The target is a DUF4296 domain-containing protein from Pontibacter: MIPQPKMVRILADIHTVEALIEQHVSYPDTALMVFNKEQADILEKHGVKQEEFKATYDYYLNHIAEMDKLYEIVVDTLSVRESKEQAAQGIQPQEQDPAPAGPVPPTVN

The starting binder is a nanobody, numbered sequentially along its chain: QLQLVESGGGLVQAGGSMRLSCAASRNLYDDIVGWHRQAPGKQRELVALIYGDSTGPADSVKGRFTISRDNTKNTVYLQMNSLKVEDTAVYYCAAIDFIELRNYWGQGTQVTVSS

In silico complex, binder last:
């Protein structure tokens, strides 16, 4: 089981990558290929194996109240990241950083 | 911090050619790099993309625009041929940094195609 603080960071990274790809990559097949590769790199960066992430995510799928609490933290984390990024950049040419869309299905098997 | 510096824009006649350059402060091989454009009154659109060894011009410019890179100079190019008046826009170089999980944009360069 991945501890909740690390699980929050992993999910926040996954959603951030998804949003960045959506903003820059309008080719669906390329977007999917990049997302799958970058999700694997996120897990490696956090020192977790694909099986460990899947097992932890499956736990939350079977404990919906805990999944809801987990995602409240994930959404808050993403909102803070987006606010900090917008302040740091100040001026951007027509960039639209969408608000988090909610839970992203795991791409792990 | 990744820095992107665009150059090469200006005025060109329809049917002409122009090359844009995007110089980066580091190697971008493992990042997504793209050229986007925004014409007056339109939404910004992806024009061409490079990721590793893969390139992909957008359908609207396929056959006329080519994206390429020189990794020894950390520079990405957009070669624009057979330019049309509708290619008139501000062109932006953009990159996704997958290590820091943020995007970076150049300042934009104006391309104006006269008839």
């Amino acid at each position: 089981m991945i501890p909740q603080p690390k699980m929050v960071r992993i999910l926040a990274d996954i959603h951030t990558v998804e949003a960045l790809i959506e903003q820059h990559v309008s080719y669906p097949d390329t977007a999917l290929m990049v997302f799958n590769k970058e999700q694997a790199d996120i897990l490696e960066k956090h020192g977790v194996k694909q099986e460990e992430f899947k097992a932890t995510y499956d736990y939350y799928l079977n404990h919906i109240a805990e999944m809801d609490k987990l995602y409240e933290i994930v959404v808050d984390t993403l909102s803070v990241r987006e606010s900090k990024e917008q302040a740091a950049q100040g001026i951007q040419p027509q960039e639209q950083d969408p608000a988090p869309a909610g839970p992203v299905p795991p791409t792990v098997n | 911090q990744l820095q992107l510096v665009e150059s090469g824009g200006g005025l060109v006649q329809a049917g002409g050619s122009m090359r844009l350059s995007c110089a980066a402060s580091r190697n971008l091989y493992d990042d997504i790099v793209g050229w986007h454009r925004q014409a007056p009154g339109k939404q910004r659109e992806l024009v061409a993309l490079i990721y590793g060894d893969s390139t992909g011009p957008a359908d609207s410019v396929k056959g006329r625009f080519t994206i390429s890179r020189d990794n020894t100079k950390n520079t990405v190019y957009l070669q624009m041929n057979s330019l049309k008046v509708e290619d008139t826009a501000v062109y932006y170089c953009a990159a996704i940094d997958f290590i820091e999980l943020r995007n970076y944009w150049g300042q934009g360069t104006q391309v104006t195609v006269s008839s």

All structures and binding outcomes described here are computed, and none has been measured.

## Variant 1: Ala94 to Arg and Ile99 to Gln

In the binder's CDR3, Ala94 grazes target His24, and Ile99 grazes target Lys45. Replacing them with Arg and Gln, respectively, makes predicted binding far inferior to that of the starting sequence, which remains the parent sequence. The complex cannot be modelled reliably, so no contact explains the loss, and neither replacement can be singled out.

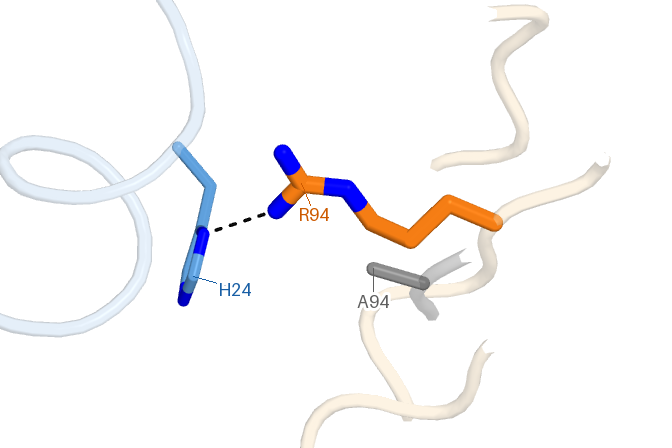
Ala94 to Arg beside target His24, with the old side chain in gray, the new one in orange and the target in blue. Here and below, any dashes link polar atoms that lie close in one sampled model; the description keeps to bonds found in a majority of the models.

## Variant 2: Leu101 to Asn and Asn103 to Met

Also in CDR3, Leu101 rests against target Asp13 and Thr16, while Asn103 contacts target Leu20 and His24 and hydrogen-bonds to Gln23 and His24. After both replacements, the binder shows a loss in predicted affinity. Its placement is uncertain, and the effects of the two changes cannot be separated.

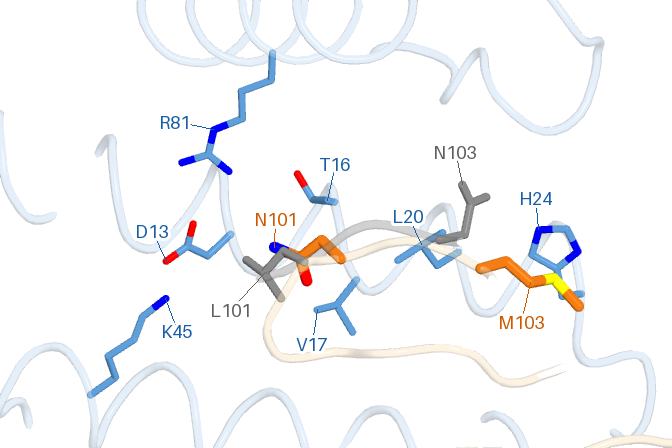
Leu101 to Asn and Asn103 to Met, with target Asp13, Thr16, Leu20 and His24.

## Variant 3: Asn103 to Ser

Here binder Asn103 changes alone, beside Leu20, Gln23 and His24 on a target helix. Ser makes for a far better binder in the prediction and is carried forward into the parent sequence. It still touches and hydrogen-bonds to His24 but gives up the other two partners. The shorter side chain probably makes that bond with less crowding.

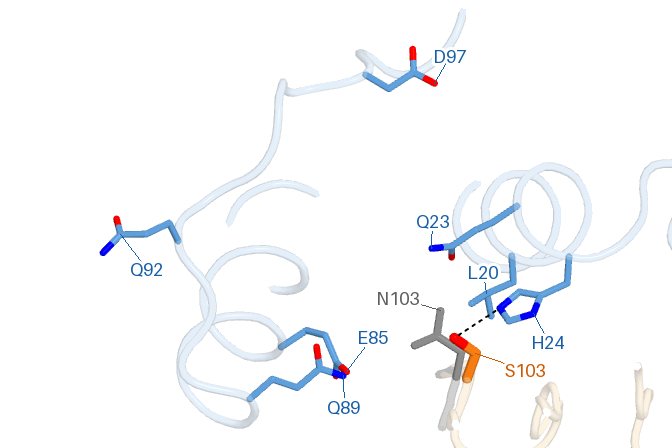
Asn103 to Ser, with target Leu20, Gln23 and His24.

## Variant 4: Leu49 to Lys

Leu49 in CDR2 lies against Val25 and Tyr27 of a target loop. Introducing Lys is expected to lower binding sharply. No dependable model of the complex emerges, but burying a charge against these largely nonpolar side chains is plausibly costly.

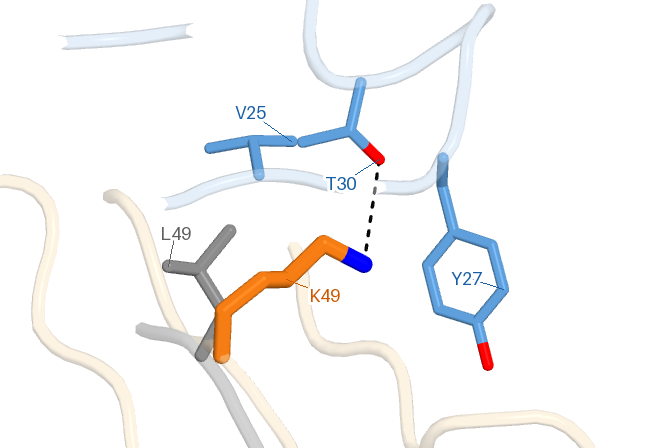
Leu49 to Lys, with target Val25, Tyr27 and Thr30.

## Variant 5: Ser103 to Val

Binder Ser103 offers a hydrogen bond to target His24. With Val in its place, computed binding is far inferior to that of the parent sequence. Val still touches His24, but the bond disappears, and binder framework residues His36 and Trp105 lose contact with that histidine. A branched, nonpolar group appears to unsettle the whole cluster.

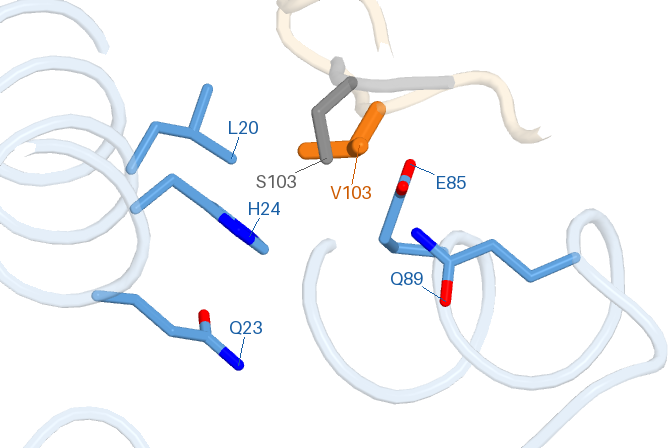
Ser103 to Val, with target Leu20, Gln23 and His24.

## Variant 6: Leu101 to Tyr and Arg102 to Ala

In CDR3, Leu101 touches target Asp13, and Arg102 forms a salt bridge with target Glu85. After these replacements, the binder shows a large loss in modelled affinity.

Tyr101 reaches target Asp13, Thr16 and Val17 and hydrogen-bonds to Lys45, and binder Ser103 gains a backbone hydrogen bond with target Gln89. However, Ala102 only brushes target Leu20 and Glu85, and binder Tyr51 parts from target Lys37 and Glu38. The lost salt bridge and Tyr51 contacts may outweigh the gains, though neither replacement is tested alone.

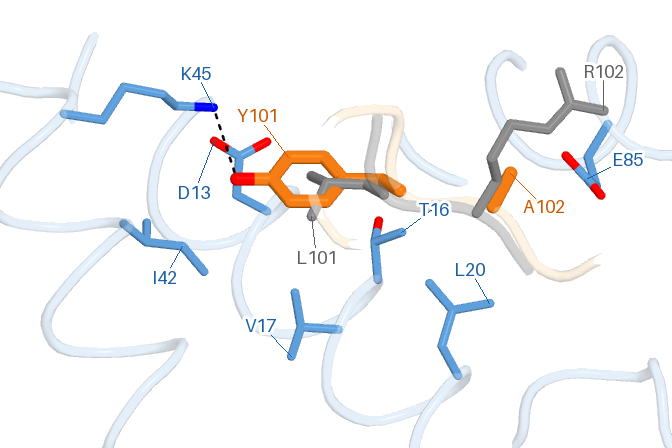
Leu101 to Tyr and Arg102 to Ala, with target Asp13, Thr16, Val17, Lys45 and Glu85.

## Variant 7: Tyr51 to Trp

Tyr51 in CDR2 leans on target Val34 and Lys37 and hydrogen-bonds to Glu38. Trp makes for essentially unchanged predicted binding, and the parent sequence keeps Tyr. The larger ring covers target Met33 as well as Val34 and Lys37, which may offset the missing bond to Glu38.

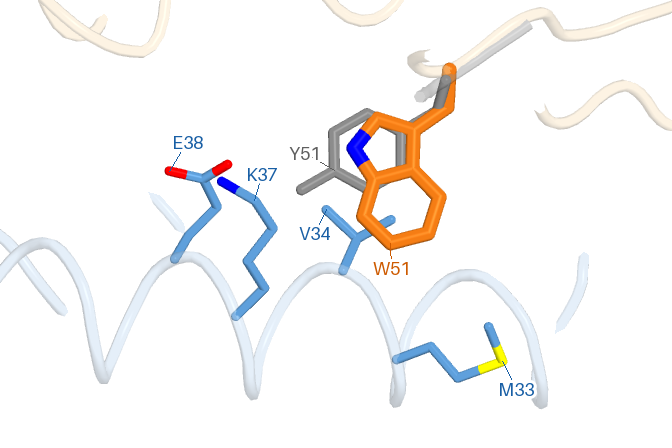
Tyr51 to Trp, with target Met33, Val34, Lys37 and Glu38.

## Variant 8: Leu49 to Lys and Arg102 to Lys

Binder Leu49 meets target Val25 and Tyr27, while binder Arg102 pairs with target Glu85. Introducing Lys at both sites greatly lowers predicted binding and leaves the binder's placement unclear. Leu49 to Lys produces a large loss by itself, so this result says little about whether Lys can serve at position 102.

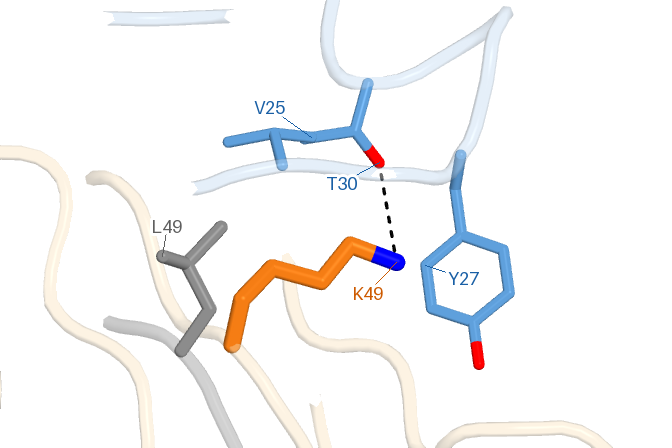
Leu49 to Lys, with target Val25, Tyr27 and Thr30.

## Variant 9: Ile96 to Leu

Ile96 in CDR3 sits against target Leu20 and His24. Its isomer Leu is predicted to make the binder inferior to the parent sequence. Both contacts persist, while binder Ala58 no longer rests on target Tyr27. The different branching may shift the binder, but the local contacts do not explain the loss.

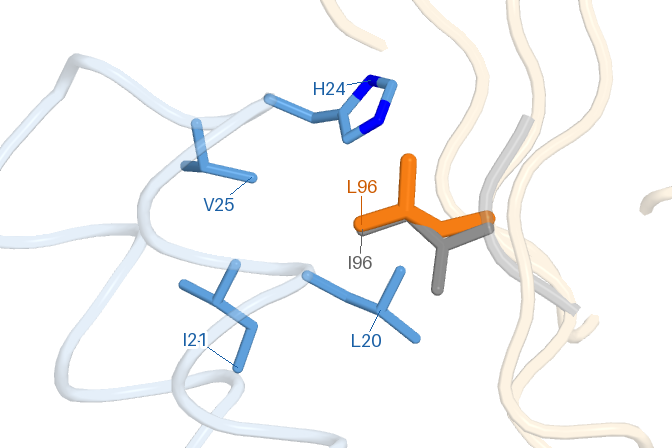
Ile96 to Leu, with target Leu20, Ile21, His24 and Val25.

## Variant 10: Ala94 to Thr

Binder Ala94 only just reaches target His24. After replacement with Thr, computed affinity falls below that of the parent sequence. Thr makes fuller contact with His24, yet its added bulk may crowd a histidine already surrounded by binder side chains.

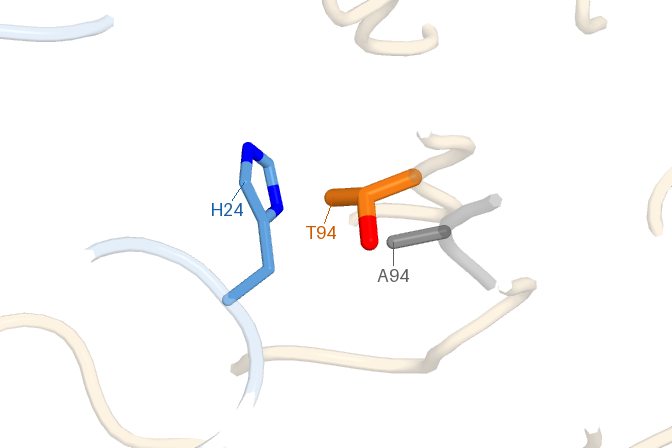
Ala94 to Thr, with target His24.

## Variant 11: Phe98 to Lys

Phe98 in CDR3 nestles among target Val17, Ile21, Val34 and Glu38, a mostly hydrophobic helical patch. Lys makes for a far worse binder in the prediction. It touches Glu38 and forms a salt bridge with target Asp41, but leaves the three nonpolar residues. Other contacts rearrange, including losses at target Val25 and Tyr27. The new charge pair apparently cannot repay the lost hydrophobic packing.

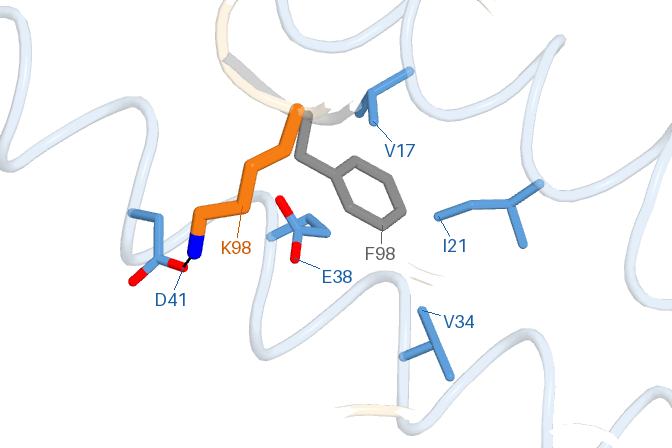
Phe98 to Lys, with target Val17, Ile21, Val34, Glu38 and Asp41.

## Variant 12: Phe98 to Leu

The binder's Phe98 ring, spanning that same patch, now gives way to a smaller hydrophobic group. Introducing Leu is expected to lower binding. Of the four target partners, it keeps only Glu38. Binder Leu101 picks up target Val17, but binder Ile32 loses target Val25, and binder Tyr51 loses target Lys37 and Glu38. Hydrophobicity seems insufficient without the ring's reach and shape.

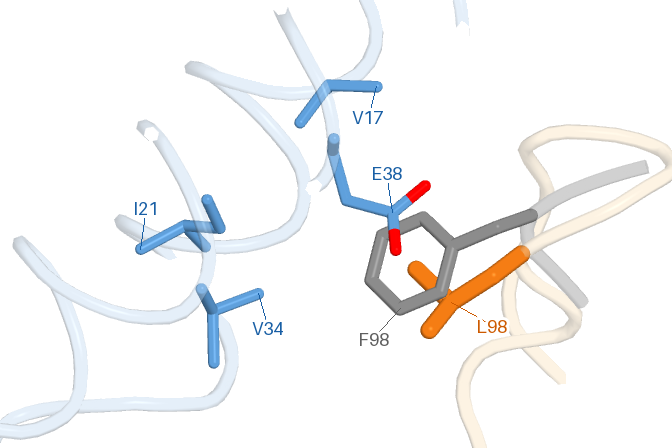
Phe98 to Leu, with target Val17, Ile21, Val34 and Glu38.

## Variant 13: Phe98 to Tyr

This replacement adds a hydroxyl to the binder ring that contacts target Val17, Ile21, Val34 and Glu38. In modelled binding, the variant is far inferior to the parent sequence. Tyr lies against target Glu38 and Asp41, away from the nonpolar residues. The patch probably has neither room nor a bonding partner for the hydroxyl.

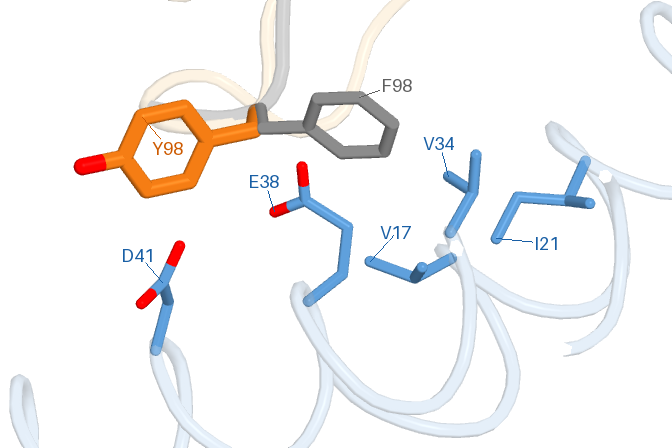
Phe98 to Tyr, with target Val17, Ile21, Val34, Glu38 and Asp41.

## Variant 14: Thr55 to Ile and Pro57 to Tyr

In CDR2, Thr55 has no consistent contact with the target, and Pro57 skims target Tyr27. After both replacements, the binder shows a gain in predicted affinity, and the pair joins the parent sequence.

Neither new side chain engages the target more than before. Instead, target Tyr27 trades a backbone hydrogen bond with binder Gly56 for bonds with binder Leu46 and Val47, and binder Leu49 reaches target Thr30. The gain may come from a resettling around CDR2, and it cannot be assigned to either replacement alone.

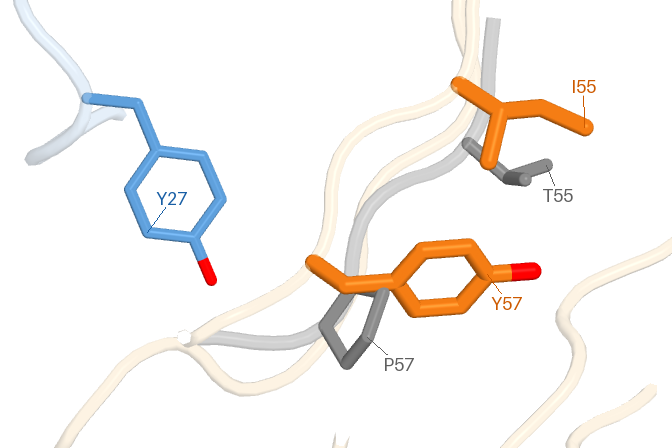
Thr55 to Ile and Pro57 to Tyr, with target Tyr27.

## Variant 15: Ile32 to Phe

Ile32 in CDR1 touches target Val34 in the current parent sequence. Phe makes for a far better predicted binder and is carried forward. Its ring spans target Val25 and Val34, although the backbone bond between binder Val47 and target Tyr27 is lost. The larger side chain likely fills nonpolar space between the target's loop and helix.

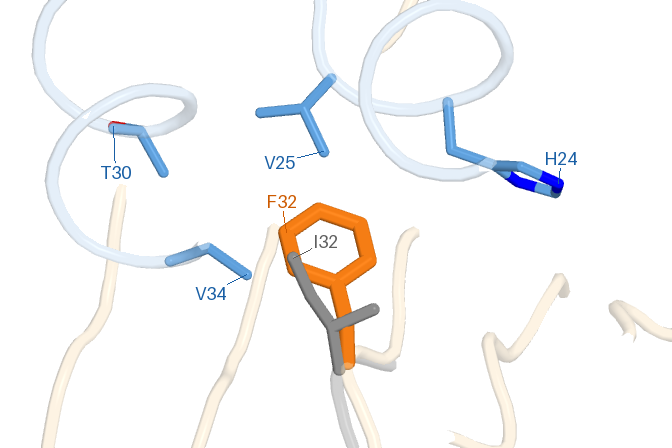
Ile32 to Phe, with target His24, Val25, Thr30 and Val34.

## Variant 16: Ser103 to Thr

Binder Ser103 continues to touch and hydrogen-bond to target His24. Introducing Thr lowers computed binding, so Ser stays. Thr preserves both interactions, leaving no missing contact to explain the result. Its extra methyl group may be too bulky, consistent with the predicted preference for Ser over Asn and Val.

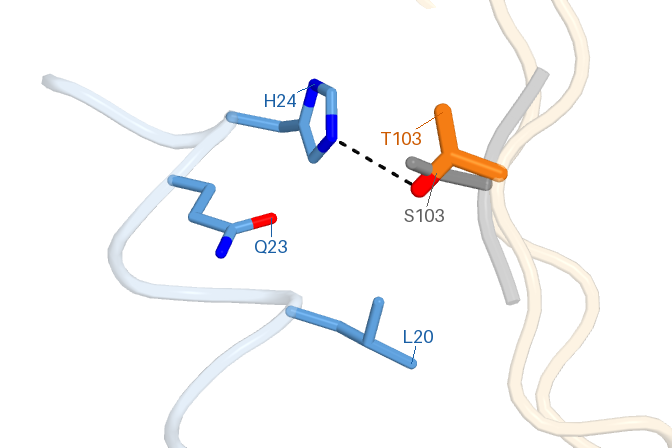
Ser103 to Thr, with target Leu20, Gln23 and His24.

## Variant 17: Tyr51 to Val

Binder Tyr51 now lies across target Met33, Val34 and Lys37 and hydrogen-bonds to Glu38. Val is predicted to make the binder far inferior to the parent sequence. It makes only glancing contact with Val34 and Glu38 and seems too short to cover this helix. Contacts gained elsewhere with target Ile21, Val25 and Tyr27 apparently do not compensate.

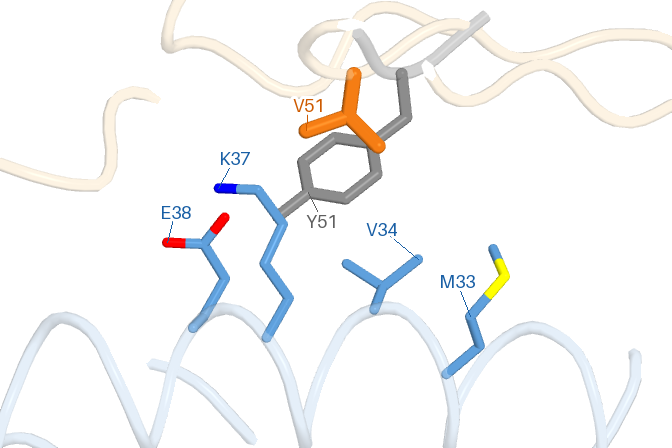
Tyr51 to Val, with target Met33, Val34, Lys37 and Glu38.

## What the predictions favor

The best design overall is variant 15, which carries Ile32 to Phe, Thr55 to Ile, Pro57 to Tyr and Asn103 to Ser. Its interface is modelled with confidence, and its predicted binding is far better than that of the starting sequence.

Its sequence is: QLQLVESGGGLVQAGGSMRLSCAASRNLYDDFVGWHRQAPGKQRELVALIYGDSIGYADSVKGRFTISRDNTKNTVYLQMNSLKVEDTAVYYCAAIDFIELRSYWGQGTQVTVSS

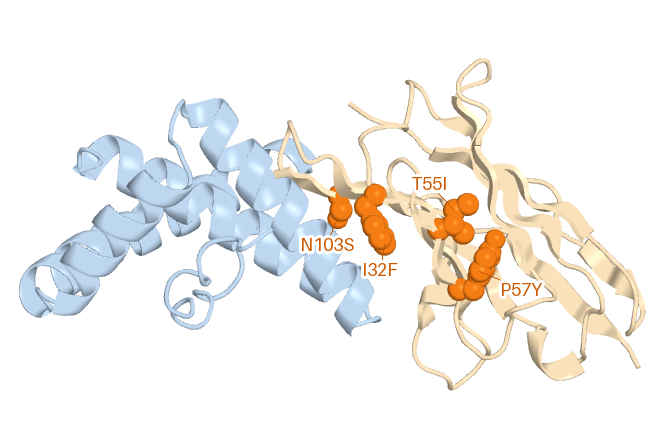
The final complex, with the target in pale blue, the binder in pale orange and the side chains that differ from the start as orange spheres.

The predictions favor well-fitted hydrophobic groups on the target's nonpolar surface: binder Phe98 against target Val17, Ile21 and Val34, binder Phe32 across target Val25 and Val34, and binder Leu49 beside target Tyr27 and Thr30. Binder position 51 suits a large aromatic residue, either Tyr or Trp. Choices to avoid are Lys at 49, Val at 51, and Lys, Leu or even Tyr at 98.

Around target His24, the predictions favor a close fit from binder His36, Ile96 and Trp105, with a small Ala at 94 and a small, hydrogen-bonding Ser at 103. Extra bulk at either small site is disfavored, as is Leu at 96.

Elsewhere, the favored design keeps binder Leu101 against target Asp13 and Thr16, and the salt bridge from binder Arg102 to target Glu85. Binder Leu46 and Ala58 hold target Tyr27 through backbone hydrogen bonds, while binder Ile55 and Tyr57 appear to help indirectly. Advice for positions 55, 57, 101 and 102 is less certain, because each changes only as part of a pair.